Mutating a minibinder against a bacterial DUF3791 domain-containing protein

The site on this bacterial DUF3791 domain-containing protein posed a problem of mixed chemistry. Its helices presented aliphatic and aromatic side chains among charged and polar ones, so a binder had to cover greasy surface while leaving the polar groups either paired or in water.

Target sequence: MTANPILLQKKYARVIECFASNMSISLDDALAFFYHSEVYRLISEGVSDMHCMSDEYLAEELKVEYNTNKLNE

Starting binder, 81 residues: SLELANMARFAREQPDAFLSLVESGELLDFLEEFEDDPEVRDVVAELVSILMDGSLSYEEMAREVARVLAEDARRRYGPFN

Backbone model:
Amino acid sequence: MTANPILLQKKYARVIECFASNMSISLDDALAFFYHSEVYRLISEGVSDMHCMSDEYLAEELKVEYNTNKLNE
Amino acid sequence: SLELANMARFAREQPDAFLSLVESGELLDFLEEFEDDPEVRDVVAELVSILMDGSLSYEEMAREVARVLAEDARRRYGPFN
Repeated sequence: MTANPILLQKKYARVIECFASNMSISLDDALAFFYHSEVYRLISEGVSDMHCMSDEYLAEELKVEYNTNKLNE
Repeated sequence: SLELANMARFAREQPDAFLSLVESGELLDFLEEFEDDPEVRDVVAELVSILMDGSLSYEEMAREVARVLAEDARRRYGPFN
């Protein structure tokens, strides 16, 4: 169960910042990608306690998803 | 840093969940953490004023707060939406 929704939003901000830095993309692009990502969907649905994973782990998962989407272009 | 911009995007992407944060008072608690941050204290004061306006419904509050957050993010981070 997700604990506090505000703490979760603070976690998302940290994950998005890490992701944007890792990929050298704009904040707006990182925000848009995150909120339409499979990673976000799984966290929001409570799948496998993904909200308990580290910020760095989740940012790496976003990177994998981002790069996978580019390969399918 | 990114917390207000993330909240602006969250309000756009998940309006019903955002309304719940307004209704519960949790959004107000979040914003009060930034009242002393010189980068954002002016916009935060505006947001808190909206949330404390007894004449607004929660839906009106959420709509106005989301609008102000989005305008601030646009001004702060450039012309993108």

In the starting model, the binder's first helix lay across target Q9, A13, L31 and Y35. Its second and third helices covered target P5 and I6, the third also reached target K10, and its fifth touched target L27. All structures and binding changes described here were computed predictions, and none was measured. Each mutant was made from, and compared with, the best design so far, called the incumbent.

1. Binder mutation L2R gave a large predicted loss in affinity. The leucine had packed against target A13, E17 and L27, whereas the arginine mutant could not be placed reliably. Arginine might in principle pair with target E17, but a long, charged side chain probably suited this partly nonpolar patch poorly. The starting design remained the incumbent.

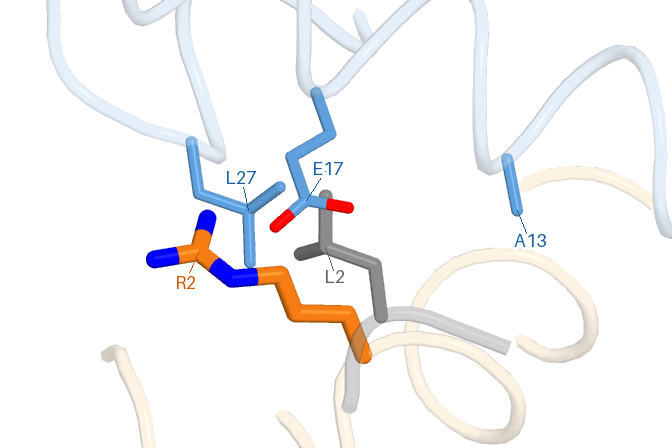
L2R overlaid on the earlier pose, with the old side chain gray, the new one orange, and target A13, E17 and L27 blue. In every panel, a dashed line is a polar contact in that particular model; the discussion ignores those that don't recur across predictions.

2. Relative to the incumbent, F10I was predicted to strongly disfavor complex formation. Binder F10 had rested on target Q9 and Y35, and no dependable binding geometry emerged with isoleucine. A shorter, branched side chain may have been unable to replace the ring's broad face. Phenylalanine was kept.

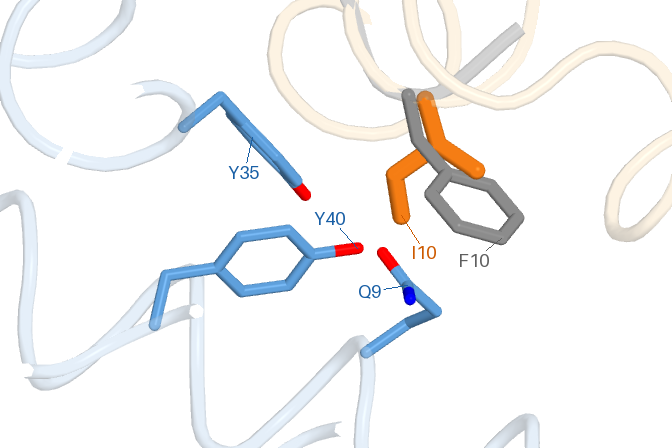
F10I overlaid on the earlier pose, beside target Q9, Y35 and Y40.

3. Per the model, M52R probably boosted affinity. Neither methionine nor arginine at this position in binder helix 4 made a persistent contact with the target, so the contacts did not explain the gain. The M52R mutant became the incumbent.

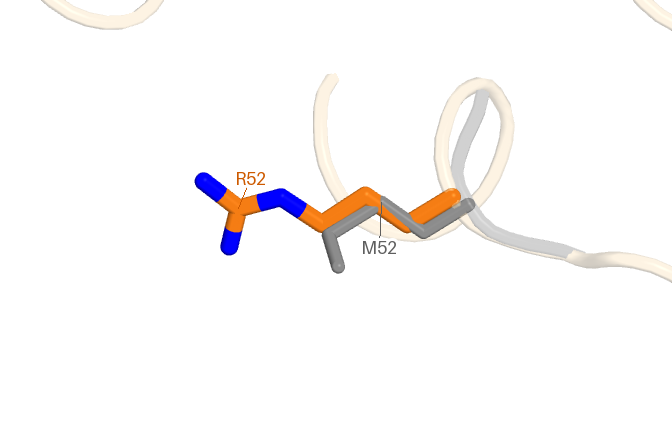
M52R, with no target residue near enough to draw.

4. F80S left the design an about equally good binder in the prediction. Binder F80, in the C-terminal loop, had leaned on target L31, and the small, polar serine gave up that contact. The ring's packing apparently contributed little in this design. The mutation was not carried forward.

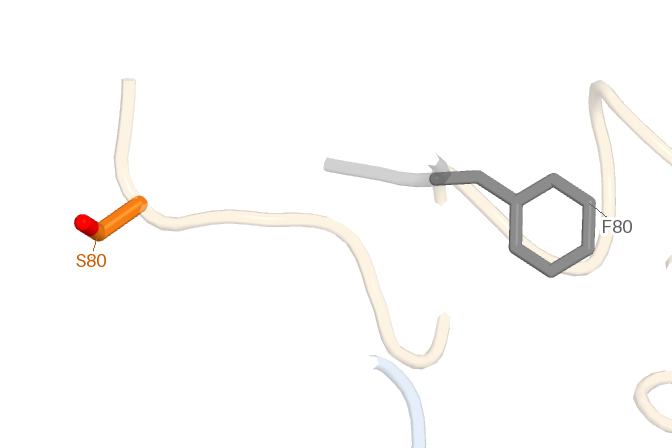
F80S, with the old binder overlaid on the new pose and no target residue near enough to draw.

5. The mutant combining L2F, A5M, E13D and F80Y showed a large loss in computed affinity. In the incumbent, binder L2 had packed against target A13, E17 and L27, and binder A5 had grazed target L27 and L31. Binder E13 had contacted target Y35 and hydrogen-bonded to target H36, while binder F80 had touched target L31. The mutant yielded no trustworthy pose. Crowding from two enlarged residues on the same helix face was plausible, but no single mutation could be blamed. All four were dropped.

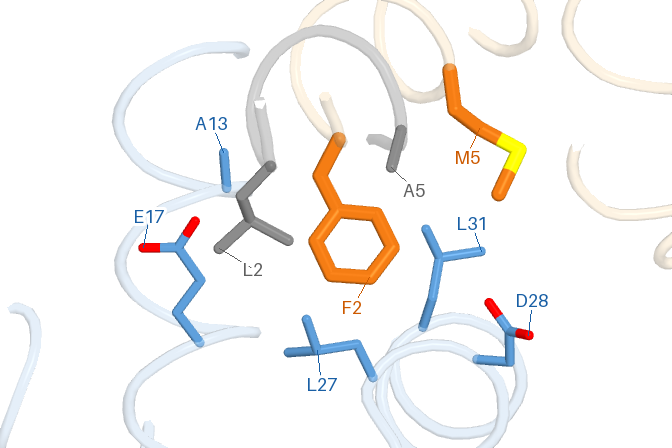
L2F and A5M, with target A13, E17, L27, D28 and L31.

6. Against the incumbent, E33D seemed to leave modelled complex formation unaffected. In binder helix 3, aspartate preserved the salt bridge that glutamate had made with target K10, and binder E26 picked up packing against target P5. The flexible lysine could presumably reach an acid of either length. The incumbent kept its glutamate.

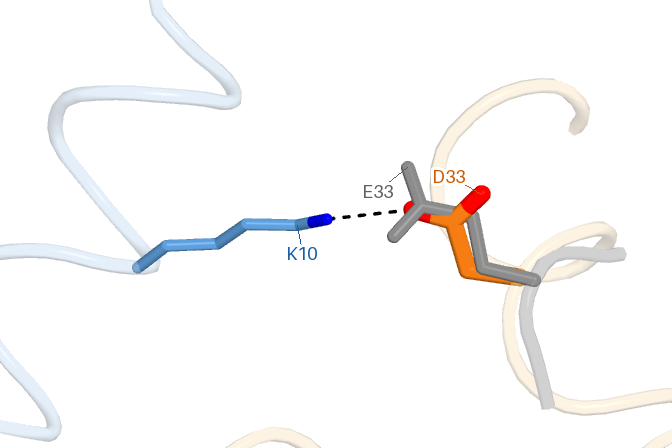
E33D beside target K10.

7. According to the model, N6P probably raised affinity. The asparagine in binder helix 1 had hydrogen-bonded to target Q9, including its backbone, and to target Y35, while packing against target A13 and Y35. Proline instead sat against target Q9, Y12 and A13. Its neighbors adjusted: binder L2 traded target L27 for I16 and L31, binder E3 reached target A13, and binder R9 left target L31 and A32. Interfacial hydrogen bonds must repay the cost of shedding water, so compact nonpolar packing may have been the better bargain, despite proline's tendency to disturb helices. N6P joined M52R in the incumbent.

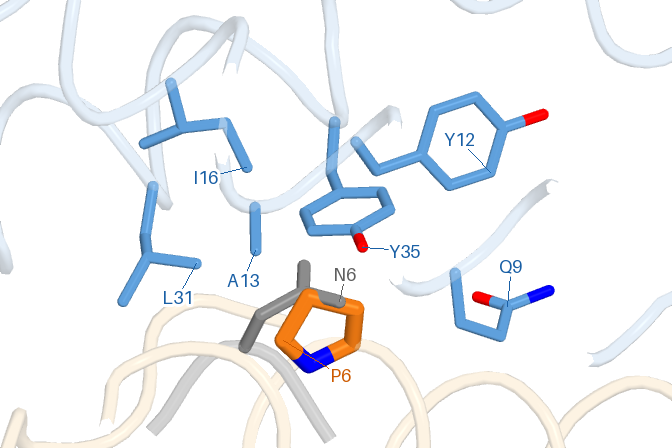
N6P among target Q9, Y12, A13, I16, L31 and Y35.

8. E26I made the design a much weaker predicted binder. Binder E26, in helix 3, had only brushed target N4 and I6, yet the mutant had no reliable placement on the target. Such light contacts did not account for so large a loss. Glutamate stayed.

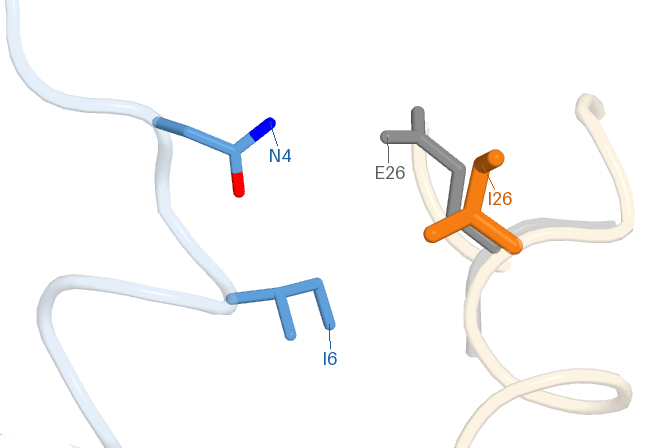
E26I overlaid on the earlier pose, near target N4 and I6.

9. Together, L2V, P6V, V48M and Y77F produced essentially no change in predicted affinity. Binder V2 kept target A13, I16 and E17 but exchanged target L31 for L27. Binder V6 covered target Q9, Y12 and A13 as proline had, and binder F77 matched the tyrosine's packing against target L27, D28 and L31. Binder position 48 had no lasting target contact either way. Elsewhere, binder A5 lost target L31, and binder E3 came near the like charge of target E17. The nonpolar replacements looked workable as a set, though gains and losses could have cancelled. None was adopted.

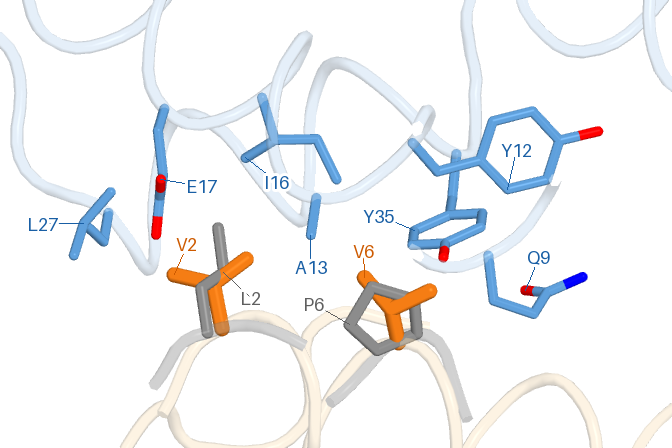
L2V and P6V, with target Q9, Y12, A13, I16, E17, L27 and Y35.

10. Compared with the incumbent, E3P appeared neither to favor nor to disfavor the modelled complex. Binder E3 had lain against target K10 and A13, while proline only skimmed the alanine. Binder L2 gained a backbone hydrogen bond to target E17 and packing against target L27, which may have compensated. The incumbent stood.

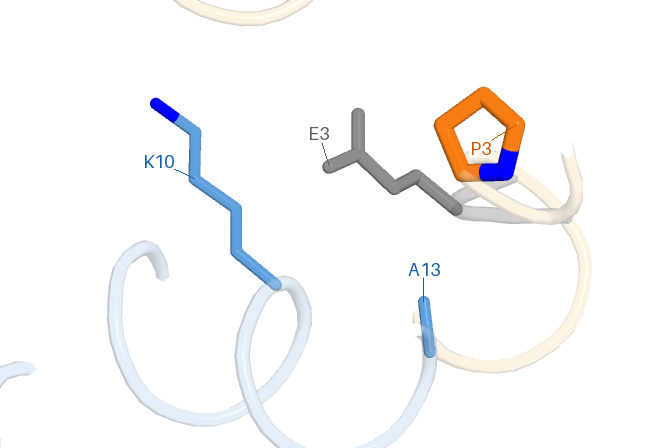
E3P beside target K10 and A13.

11. Per the model, L2I probably lowered affinity sharply. Binder L2 had nestled among target A13, I16, E17 and L31, but its isomer gave no convincing pose. With size and hydrophobicity nearly unchanged, shape was the likely cause. Branching next to the backbone could not be the whole explanation, since valine had been tolerated alongside other mutations in mutant 9. Leucine was retained.

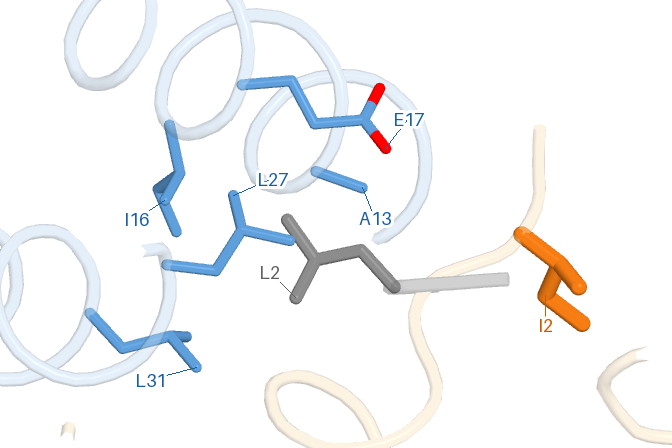
L2I overlaid on the earlier pose, among target A13, I16, E17, L27 and L31.

12. L2H left a binder predicted to be far weaker. Where leucine had fitted against target A13, I16, E17 and L31, the histidine mutant's position was too uncertain to assign contacts. A flat, polar ring was presumably a poor match for this mostly aliphatic surface. The mutant was discarded.

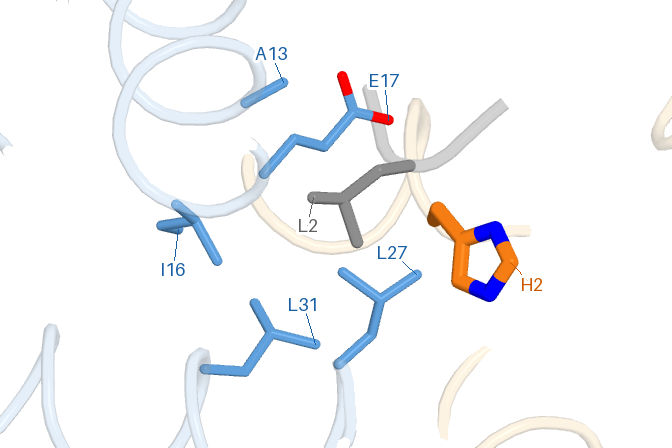
L2H overlaid on the earlier pose, with target A13, I16, E17, L27 and L31.

13. F30W brought no appreciable change in computed affinity. Binder F30, in helix 3, had packed against target I6 and K10, and tryptophan held only the isoleucine. The position seemed to have room for a larger ring without profiting from it. The incumbent was unchanged.

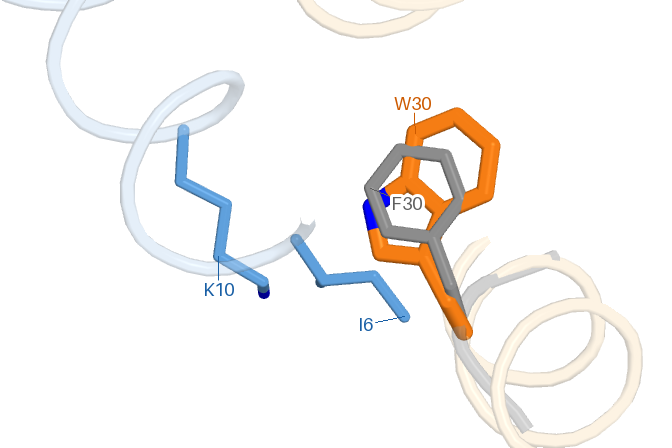
F30W beside target I6 and K10.

14. Relative to the incumbent, the set A5V, F30W, E33Q and F80G was predicted to disfavor complex formation. Binder V5 still touched target L31, binder W30 again kept target I6 but not K10, and binder Q33 replaced the salt bridge to that lysine with a hydrogen bond. Binder F80 had by now spread over target L31, A32 and Y35, and glycine lost all of this. Elsewhere, binder E3 formed a salt bridge with target K10, and target Y40 gained a hydrogen bond from binder E13 while losing binder R9. The loop's ring may have mattered more than in mutant 4, but only F30W had been tested alone, so the cause stayed unresolved. The set was dropped.

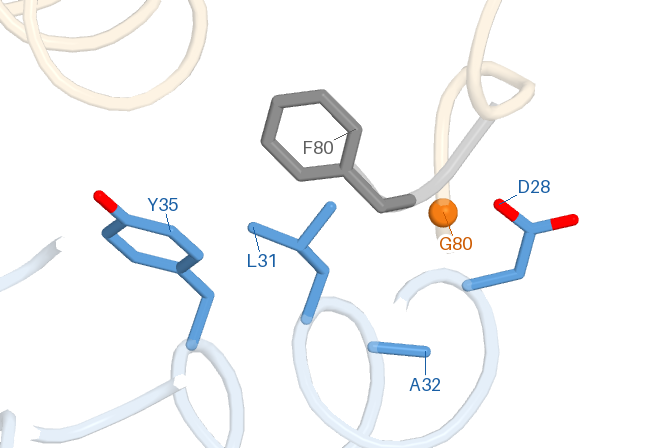
F80G, with target D28, L31, A32 and Y35.

15. By the model's estimate, A45S probably did not alter affinity. Neither alanine nor serine at this site in binder helix 4 steadily engaged the target, consistent with a small change outside the interface. It was not kept.

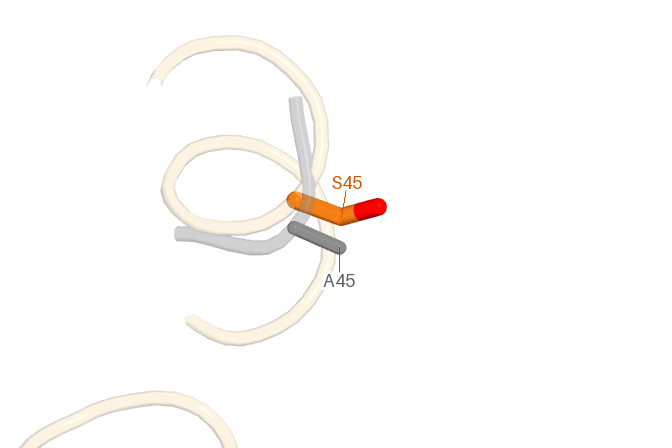
A45S, with no target residue close enough to show.

16. R9Q, L19E, M61R and P79D together made the design a stronger predicted binder. Binder R9 had packed against target Y35 and Y40, and glutamine retained only the former. Binder positions 19 (helix 2), 61 (helix 5) and 79 (the terminal loop) had no stable target contact before or after. Binder N81 gained a backbone hydrogen bond to target H36, while binder Y77 lost target D28. The new bond may have secured the binder's tail, but the gain could not be assigned to any one mutation. All four entered the incumbent.

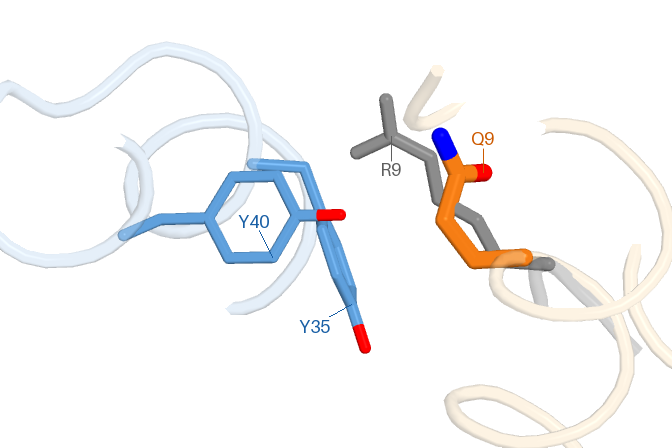
R9Q beside target Y35 and Y40.

17. The mutant carrying A5L, P6A, F30H and Y77F showed a large predicted loss in affinity. Binder L5 still met target L31, and binder H30 still met target I6 and K10. Binder A6, however, kept only target Q9, losing Y12 and A13, and binder F77 kept target L31 but lost L27. The hydrogen bond from binder N81 to target H36 also disappeared. Thinner nonpolar packing was a reasonable explanation, although the mutations were not separated and Y77F had been tolerated in mutant 9. The incumbent held.

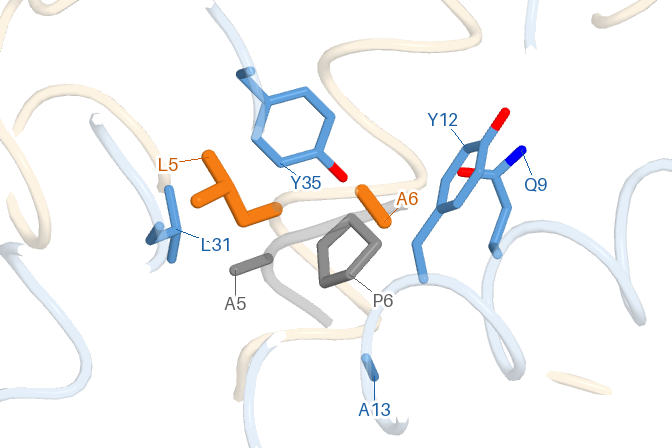
P6A and A5L, with target Q9, Y12, A13, L31 and Y35.

18. Against the incumbent, Y77M seemed to strongly disfavor the modelled complex. The tyrosine in binder helix 5 had covered target L27 and L31, whereas methionine lay against target D28 and L31. Helix 1 was affected too, as binder E3 lost target A13 and binder P6 lost target Y12. A rigid ring may have braced the binder in a way that a flexible chain could not. Tyrosine was kept.

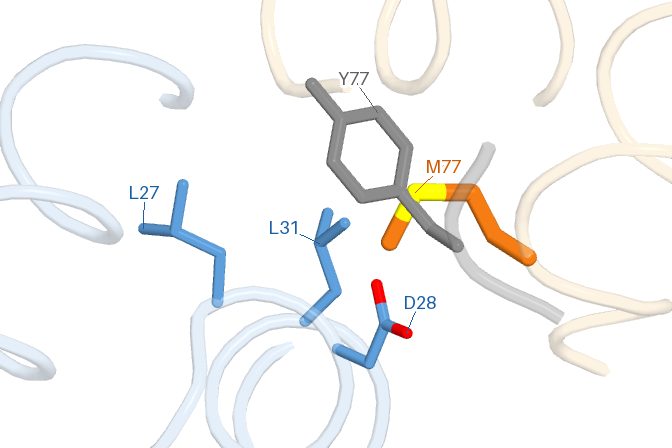
Y77M beside target L27, D28 and L31.

The best design overall was mutant 16, which carried N6P, R9Q, L19E, M52R, M61R and P79D. It was predicted to bind far better than the starting design, and its interface was modelled with confidence.

Final sequence: SLELAPMAQFAREQPDAFESLVESGELLDFLEEFEDDPEVRDVVAELVSILRDGSLSYEERAREVARVLAEDARRRYGDFN

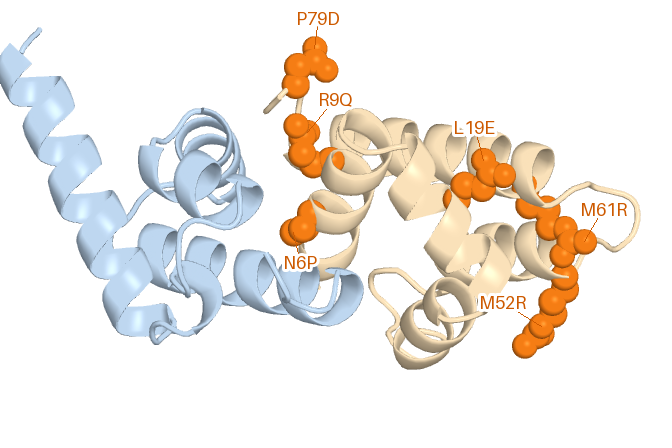
The whole final complex, with the target pale blue, the binder pale orange, and side chains that differ from the start as orange spheres.

For this target, the predictions favored close nonpolar packing along the binder's first helix: leucine at position 2 against target A13, I16, E17 and L31, proline at 6 against target Q9, Y12 and A13, and phenylalanine at 10 against target P5 and Q9. Valines at binder positions 2 and 6 were tolerated, though tested only within one combination. An aromatic ring at binder position 77, spanning target L27 and L31, also appeared important.

Around that core, binder L21 covered target P5 and I6, position 30 accepted phenylalanine or tryptophan against target I6, and position 33 accepted either acid opposite target K10. Binder Q9 and F80 lay against target Y35, and binder E13 and N81 hydrogen-bonded to target Y40 and H36, respectively, although their separate contributions in the final design were not established.

The predictions argued against arginine, histidine or even isoleucine at binder position 2, isoleucine at 10, and methionine at 77. They also favored glutamate over isoleucine at binder position 26 and arginine over methionine at 52, two preferences that the contacts alone would not have revealed.